# Nanobody swaps against a HIT domain-containing protein

The site on this HIT domain-containing protein from Pseudomonadota posed a problem of mixed chemistry. Nonpolar side chains lay among acidic and basic ones, on a surface built largely from helices and loops. A nanobody (VHH) had to cover the greasy parts while leaving the polar groups with either partners or access to water.

Target sequence: MPDAFDLDARLASDSHFVADGPLSQLRLIDDTRFPWLVLVPRLAGASEWLDLPGDAQRLLLAEINQAGRLLRASGRCDKINIGALGNIVRQLHVHVVARVEGDSAWPGPVWGWGSMQRFGNEARDARLAELREKLSWERT

Starting nanobody: EVQLVESGGGQVETGGSLRLSCQASGSISSIFPMAWFRQRPGKEREFVATIFVESGTTTYGSSVKGRFTISRDNAKSTVYLQMNSLKPEDTAVYYCYALLRGSESWGQGTQVTVSS

Folding the sequences together gives this model.
Amino acid sequence: MPDAFDLDARLASDSHFVADGPLSQLRLIDDTRFPWLVLVPRLAGASEWLDLPGDAQRLLLAEINQAGRLLRASGRCDKINIGALGNIVRQLHVHVVARVEGDSAWPGPVWGWGSMQRFGNEARDARLAELREKLSWERT
Amino acid sequence: EVQLVESGGGQVETGGSLRLSCQASGSISSIFPMAWFRQRPGKEREFVATIFVESGTTTYGSSVKGRFTISRDNAKSTVYLQMNSLKPEDTAVYYCYALLRGSESWGQGTQVTVSS
Repeated sequence: MPDAFDLDARLASDSHFVADGPLSQLRLIDDTRFPWLVLVPRLAGASEWLDLPGDAQRLLLAEINQAGRLLRASGRCDKINIGALGNIVRQLHVHVVARVEGDSAWPGPVWGWGSMQRFGNEARDARLAELREKLSWERT
Repeated sequence: EVQLVESGGGQVETGGSLRLSCQASGSISSIFPMAWFRQRPGKEREFVATIFVESGTTTYGSSVKGRFTISRDNAKSTVYLQMNSLKPEDTAVYYCYALLRGSESWGQGTQVTVSS
């Protein structure tokens, strides 16, 4: 058996599982203020993007692109913001956020801005269902 | 052009085992990352397992960990999926996936049916 991937407890508590990709879990950040996904590579001990093997880096890029396309398909989107920070949660995770001109943090980044506004159960379930319906790993 | 051809699907009882194969054909080398996805009836396509070329590292979706094993034969450009302890929930079309030079390739799929 390979080493078990173990999702960081803060990531688990602050997000909801959407789907597995070929490298990462795709998760919805539990915050109604912004359409906000995060990719968490399922590689034990992974901390930095640049330390991933080259083929894993390429899969992560494909997943980031898919997450961005998913967000654009799921609502109004003027820009996609992408970031990997990790100063608090050291487990490698890549944020992909849909931005609209005039959103509450515009034009600044969402990281560190304001306070998370968590989903209610029904809204969360509806959002997850919509994301899963629109997600496609199939090429056209 | 890379073509991916899956084989090994079929019908098996709960608790049984099957071994899927995916052979890459074409004019390329045998070394590139390969993965399995599946699509259960009425569900979105979901990740099953990936094997990385250089490291031999593997990763698995949460629904199959501990039961499925991905492996490869680089000389034959073939990836295998050993599926053990099969459950009715594993019934799906299983698709082979490869990422070669930034291009994603998919097979046409092989049906796995797990009966009660």

Nothing was tested at the bench; all structures and effects on binding came from computation. Numbering runs sequentially along each chain, without an antibody scheme. Every swap was in the binder, and each design was built on and compared with the reference, the best design up to that point.

At the start, the binder's CDR2 lay near target D55 and L59. Its framework residues F37, R45, F47 and W106 covered the target's D20–P22 stretch and C-terminal tail.

## F52W

Predicted binding after F52W was far worse than that of the reference. Binder F52 had nestled against target L23, D55, A56 and L59, whereas the tryptophan variant could not be placed with confidence. The larger ring may not have fitted.

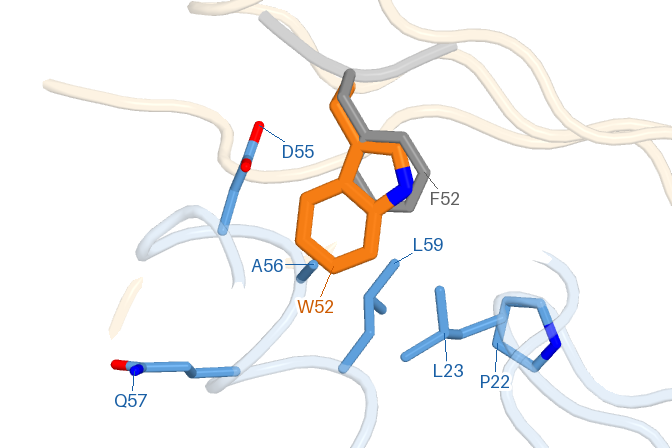
F52W laid onto the earlier pose near target L23, D55, A56 and L59, with the old side chain gray, the new one orange and target residues blue. Each close-up shows one of several predicted models, with close polar atoms joined by dashes; the discussion ignores those that don't recur across predictions.

## T59R

Relative to the reference, T59R made the nanobody a much poorer predicted binder. Binder T59 had hydrogen-bonded to target R42, and the variant had no reliable pose. Arginine probably sacrificed that bond while bringing positive charges together.

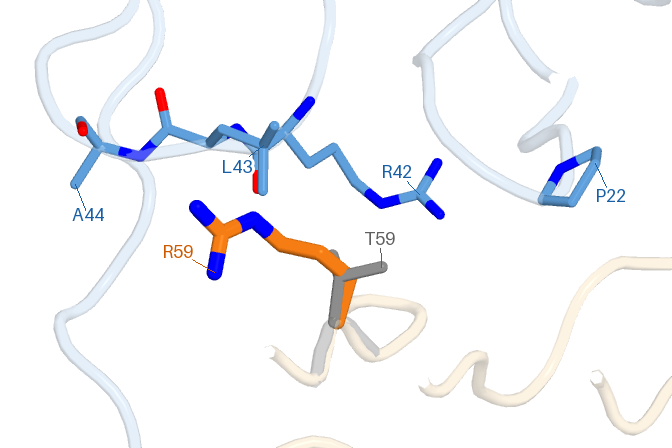
T59R laid onto the earlier pose near target R42 and L43.

## T59E

For the T59E variant, the interface was computed to bind worse. Glutamate could in principle pair with target R42, yet no dependable pose emerged. With both charges disfavored, the short, neutral threonine seemed better suited to the spot.

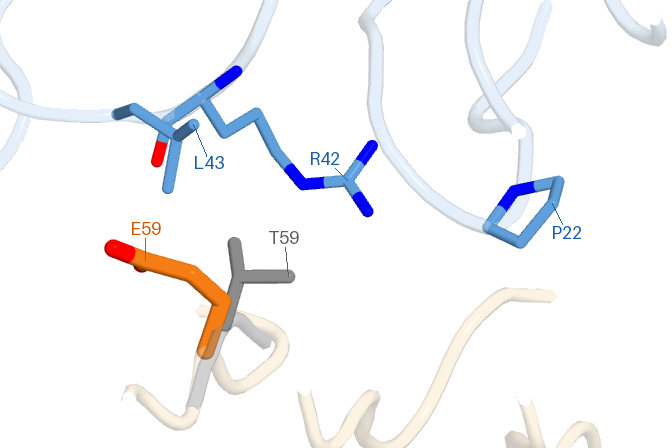
T59E beside target P22, R42 and L43.

## F52R

Modelled binding after F52R fell far below that of the reference. The binder's phenylalanine contacts gave way to an uncertain placement, plausibly because a long, charged side chain suited target L23 and L59 poorly, even with target D55 nearby.

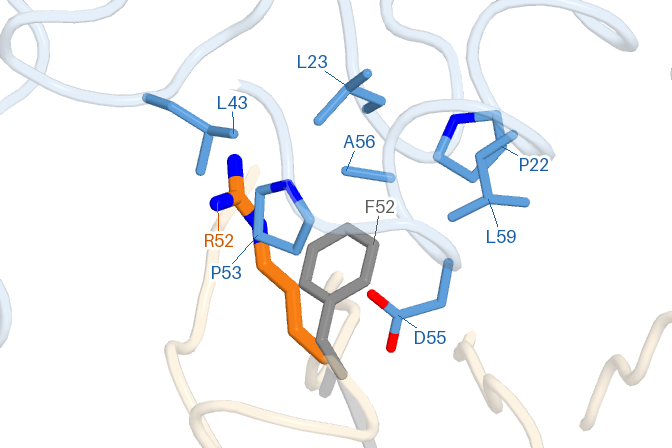
F52R laid onto the earlier pose near target L23, D55 and L59.

## T50I

T50I gave a roughly equivalent predicted binder and was not kept. Binder T50 had hydrogen-bonded to the backbone of target P22, and isoleucine rested against that proline instead. Binder T59 lost its bond to target R42, while binder F47 gained a backbone bond to target D20. These exchanges may have cancelled out.

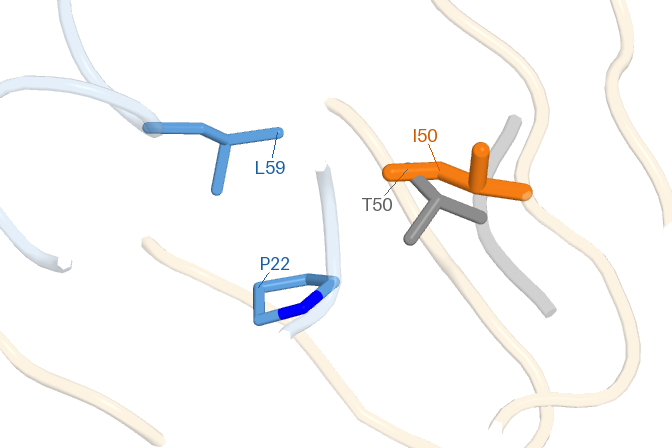
T50I beside target P22 and L59.

## E54Y

The E54Y interface was expected to bind far worse. Binder E54 had only grazed target D55, yet tyrosine left the complex without a credible pose. So slight a contact did not explain the loss.

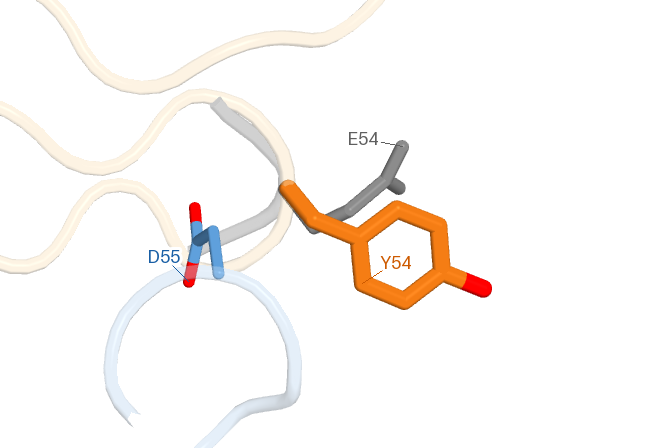
E54Y beside target D55.

## V53T

Predicted binding after V53T was better than that of the reference, and the swap was carried forward. Both binder residues hydrogen-bonded to target D55 through their backbone, so the contacts did not account for the gain. Threonine kept valine's branched shape and was perhaps more comfortable in polar surroundings.

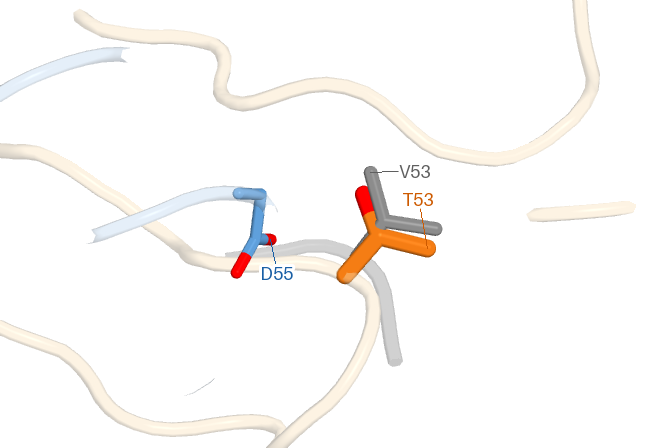
V53T beside target D55.

## F52N

Relative to the new reference, F52N made a far poorer binder in the model. No trustworthy pose remained. The small, polar asparagine probably could not replace the nonpolar cover that binder F52 gave target L23, A56 and L59.

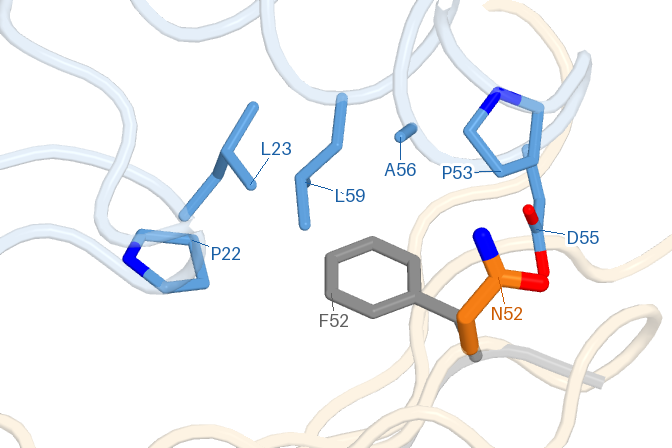
F52N laid onto the earlier pose near target L23, A56 and L59.

## P33G

For P33G, the interface was predicted to bind worse. Binder P33 in CDR1 had leaned on target D55 and L59, while glycine held no lasting contact. The pose shifted: binder F32 reached target L59 and binder S55 bonded to target D55, but binder F37 left target W137. Proline likely supplied both packing and loop stiffness.

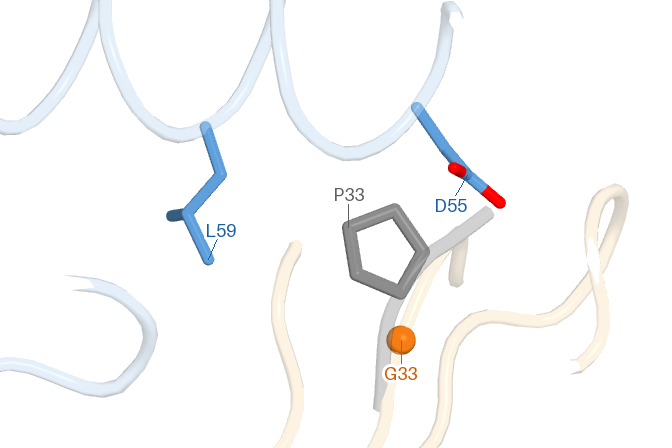
P33G beside target D55 and L59.

## F52L

Computed binding after F52L exceeded that of the reference, and leucine was retained. Binder L52 still met target D55 and A56 but no longer packed against target L23 or L59. Given the tryptophan, arginine and asparagine results, the position appeared to prefer a moderately sized hydrophobic side chain, with fit mattering more than reach.

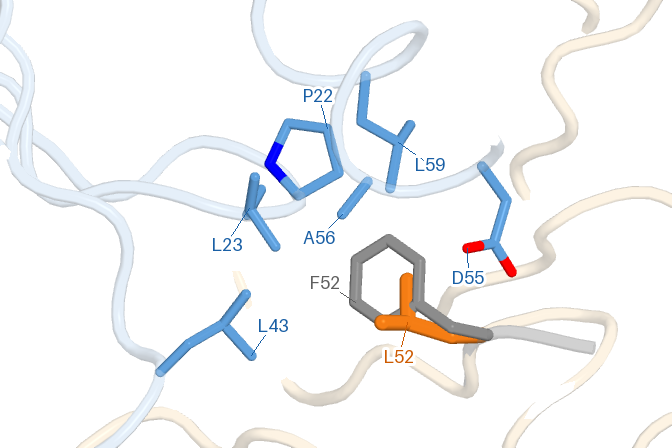
F52L beside target L23, D55, A56 and L59.

## F32L/T57I/L100H

Together, F32L/T57I/L100H made a better predicted binder, which became the reference. Binder positions 32 and 100 had no persistent target contact before or after. Binder T57 had brushed target L43, whereas I57 settled against target P53, a natural nonpolar partner.

Binder S55 also gained packing on target P53 and hydrogen bonds to target D55, while binder P33 lost its packing on that aspartate and binder T53 its bond to it. The gain could not be assigned to any one swap.

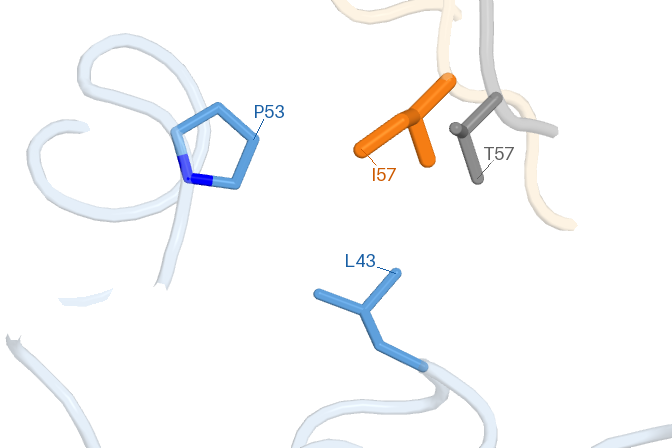
T57I beside target L43 and P53.

## L99V

The L99V interface was modelled as binding better, and valine was carried forward. Binder L99 in CDR3 had pressed against target L59 and A62, which valine only skimmed. Binder Y97 meanwhile gained a hydrogen bond to target Q66, suggesting that the shorter side chain let its neighbor settle more favorably.

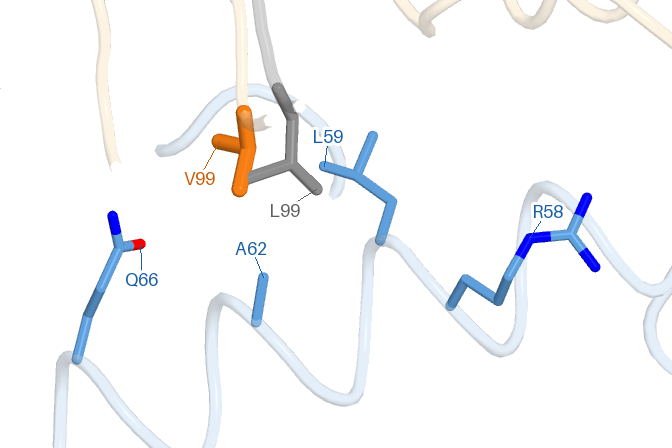
L99V beside target L59, A62 and Q66.

## I57L

Predicted binding after I57L was much worse than that of the reference. Leucine gave up the binder's position 57 packing on target P53 and made only glancing contact with target L43. Farther away, binder R45 lost bonds to the backbone of target S136 and E138. Because these side chains are isomers, branching probably mattered more than greasiness.

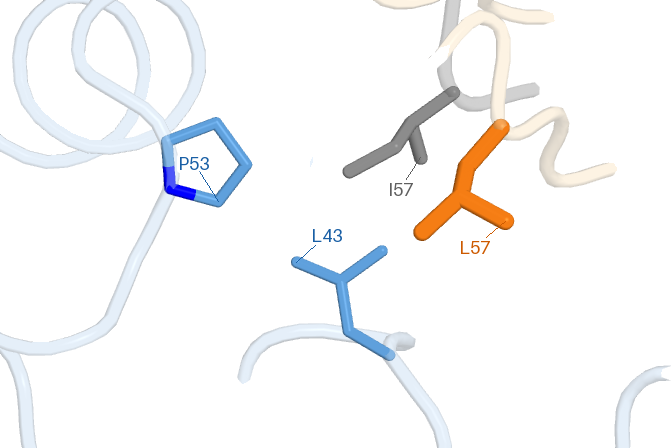
I57L beside target L43 and P53.

## T53S

T53S made the nanobody a far poorer predicted binder than the reference. Binder T53 had scarcely reached target D55, while serine hydrogen-bonded to it through both backbone and side chain. However, binder R45 lost its bonds to the backbone of target S136, E138 and R139, gaining a salt bridge to target E138 instead. The branch shared by valine and threonine may have kept CDR2 in a shape compatible with the rest of the interface.

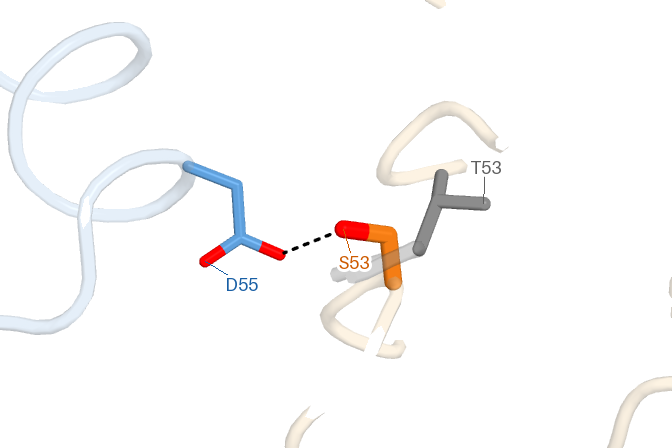
T53S beside target D55.

## T50K

For T50K, the interface was computed to bind far worse. Binder T50 had both packed against target P22 and bonded to its backbone, but lysine yielded no convincing pose. A spot that accepted threonine or isoleucine apparently could not accommodate a long, charged chain.

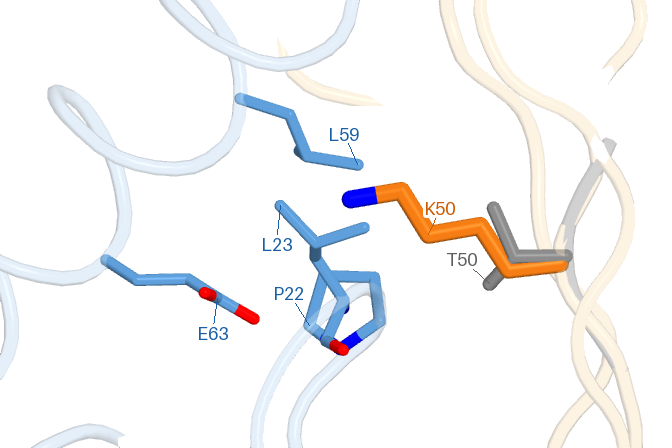
T50K laid onto the earlier pose near target P22, L23 and L59.

## Y97M

Expected binding after Y97M was far worse than that of the reference. Methionine preserved the binder's contact with target P22 but lacked tyrosine's hydrogen bond to target Q66. Binder F37 also lost target W137, and binder R45 its bond to target S136. The ring and hydroxyl may together have steadied this side of the interface.

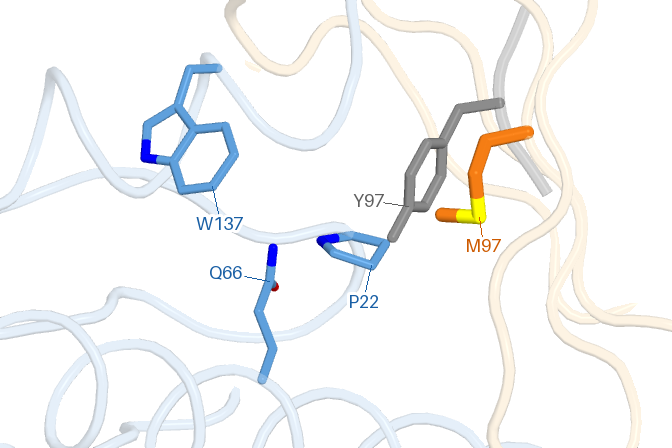
Y97M beside target P22, Q66 and W137.

## The resulting design

The best design overall carried F32L/F52L/V53T/T57I/L99V/L100H. It was predicted to bind far better than the starting nanobody, with a confidently modelled interface.

Final sequence: EVQLVESGGGQVETGGSLRLSCQASGSISSILPMAWFRQRPGKEREFVATILTESGITTYGSSVKGRFTISRDNAKSTVYLQMNSLKPEDTAVYYCYAVHRGSESWGQGTQVTVSS

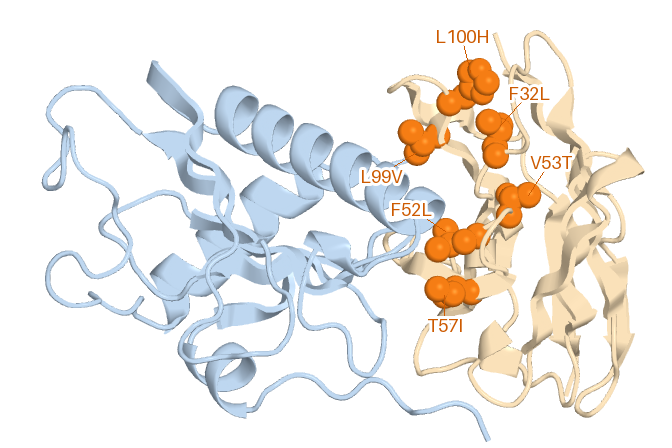
The whole final complex, with the target pale blue, the binder pale orange and side chains that differ from the start as orange spheres.

## What the predictions favored

Around target P53, D55 and A56, the predictions favored a closely fitted binder CDR2: medium-sized hydrophobic L52, branched T53 and I57, and S55 as a hydrogen-bonding partner. Binder E54 formed a salt bridge with target R58 in the final model, and binder P33 covered target L59.

Near target P22 and R42, they favored compact, uncharged residues at binder positions 50 and 59, alongside binder F47. In CDR3, they preferred a small V99 and a Y97 able to bond to target Q66. Binder F37 and R45, never swapped, held the target's tail, and R45's bonds to its backbone dwindled in several designs with poorer predicted binding.

The binder changes to avoid were tryptophan or polar residues at 52, charges at 59, lysine at 50, tyrosine at 54, glycine at 33 and methionine at 97. Even the conservative I57L and T53S were strongly disfavored, so side-chain shape and the interface as a whole seemed better guides than any added local bond.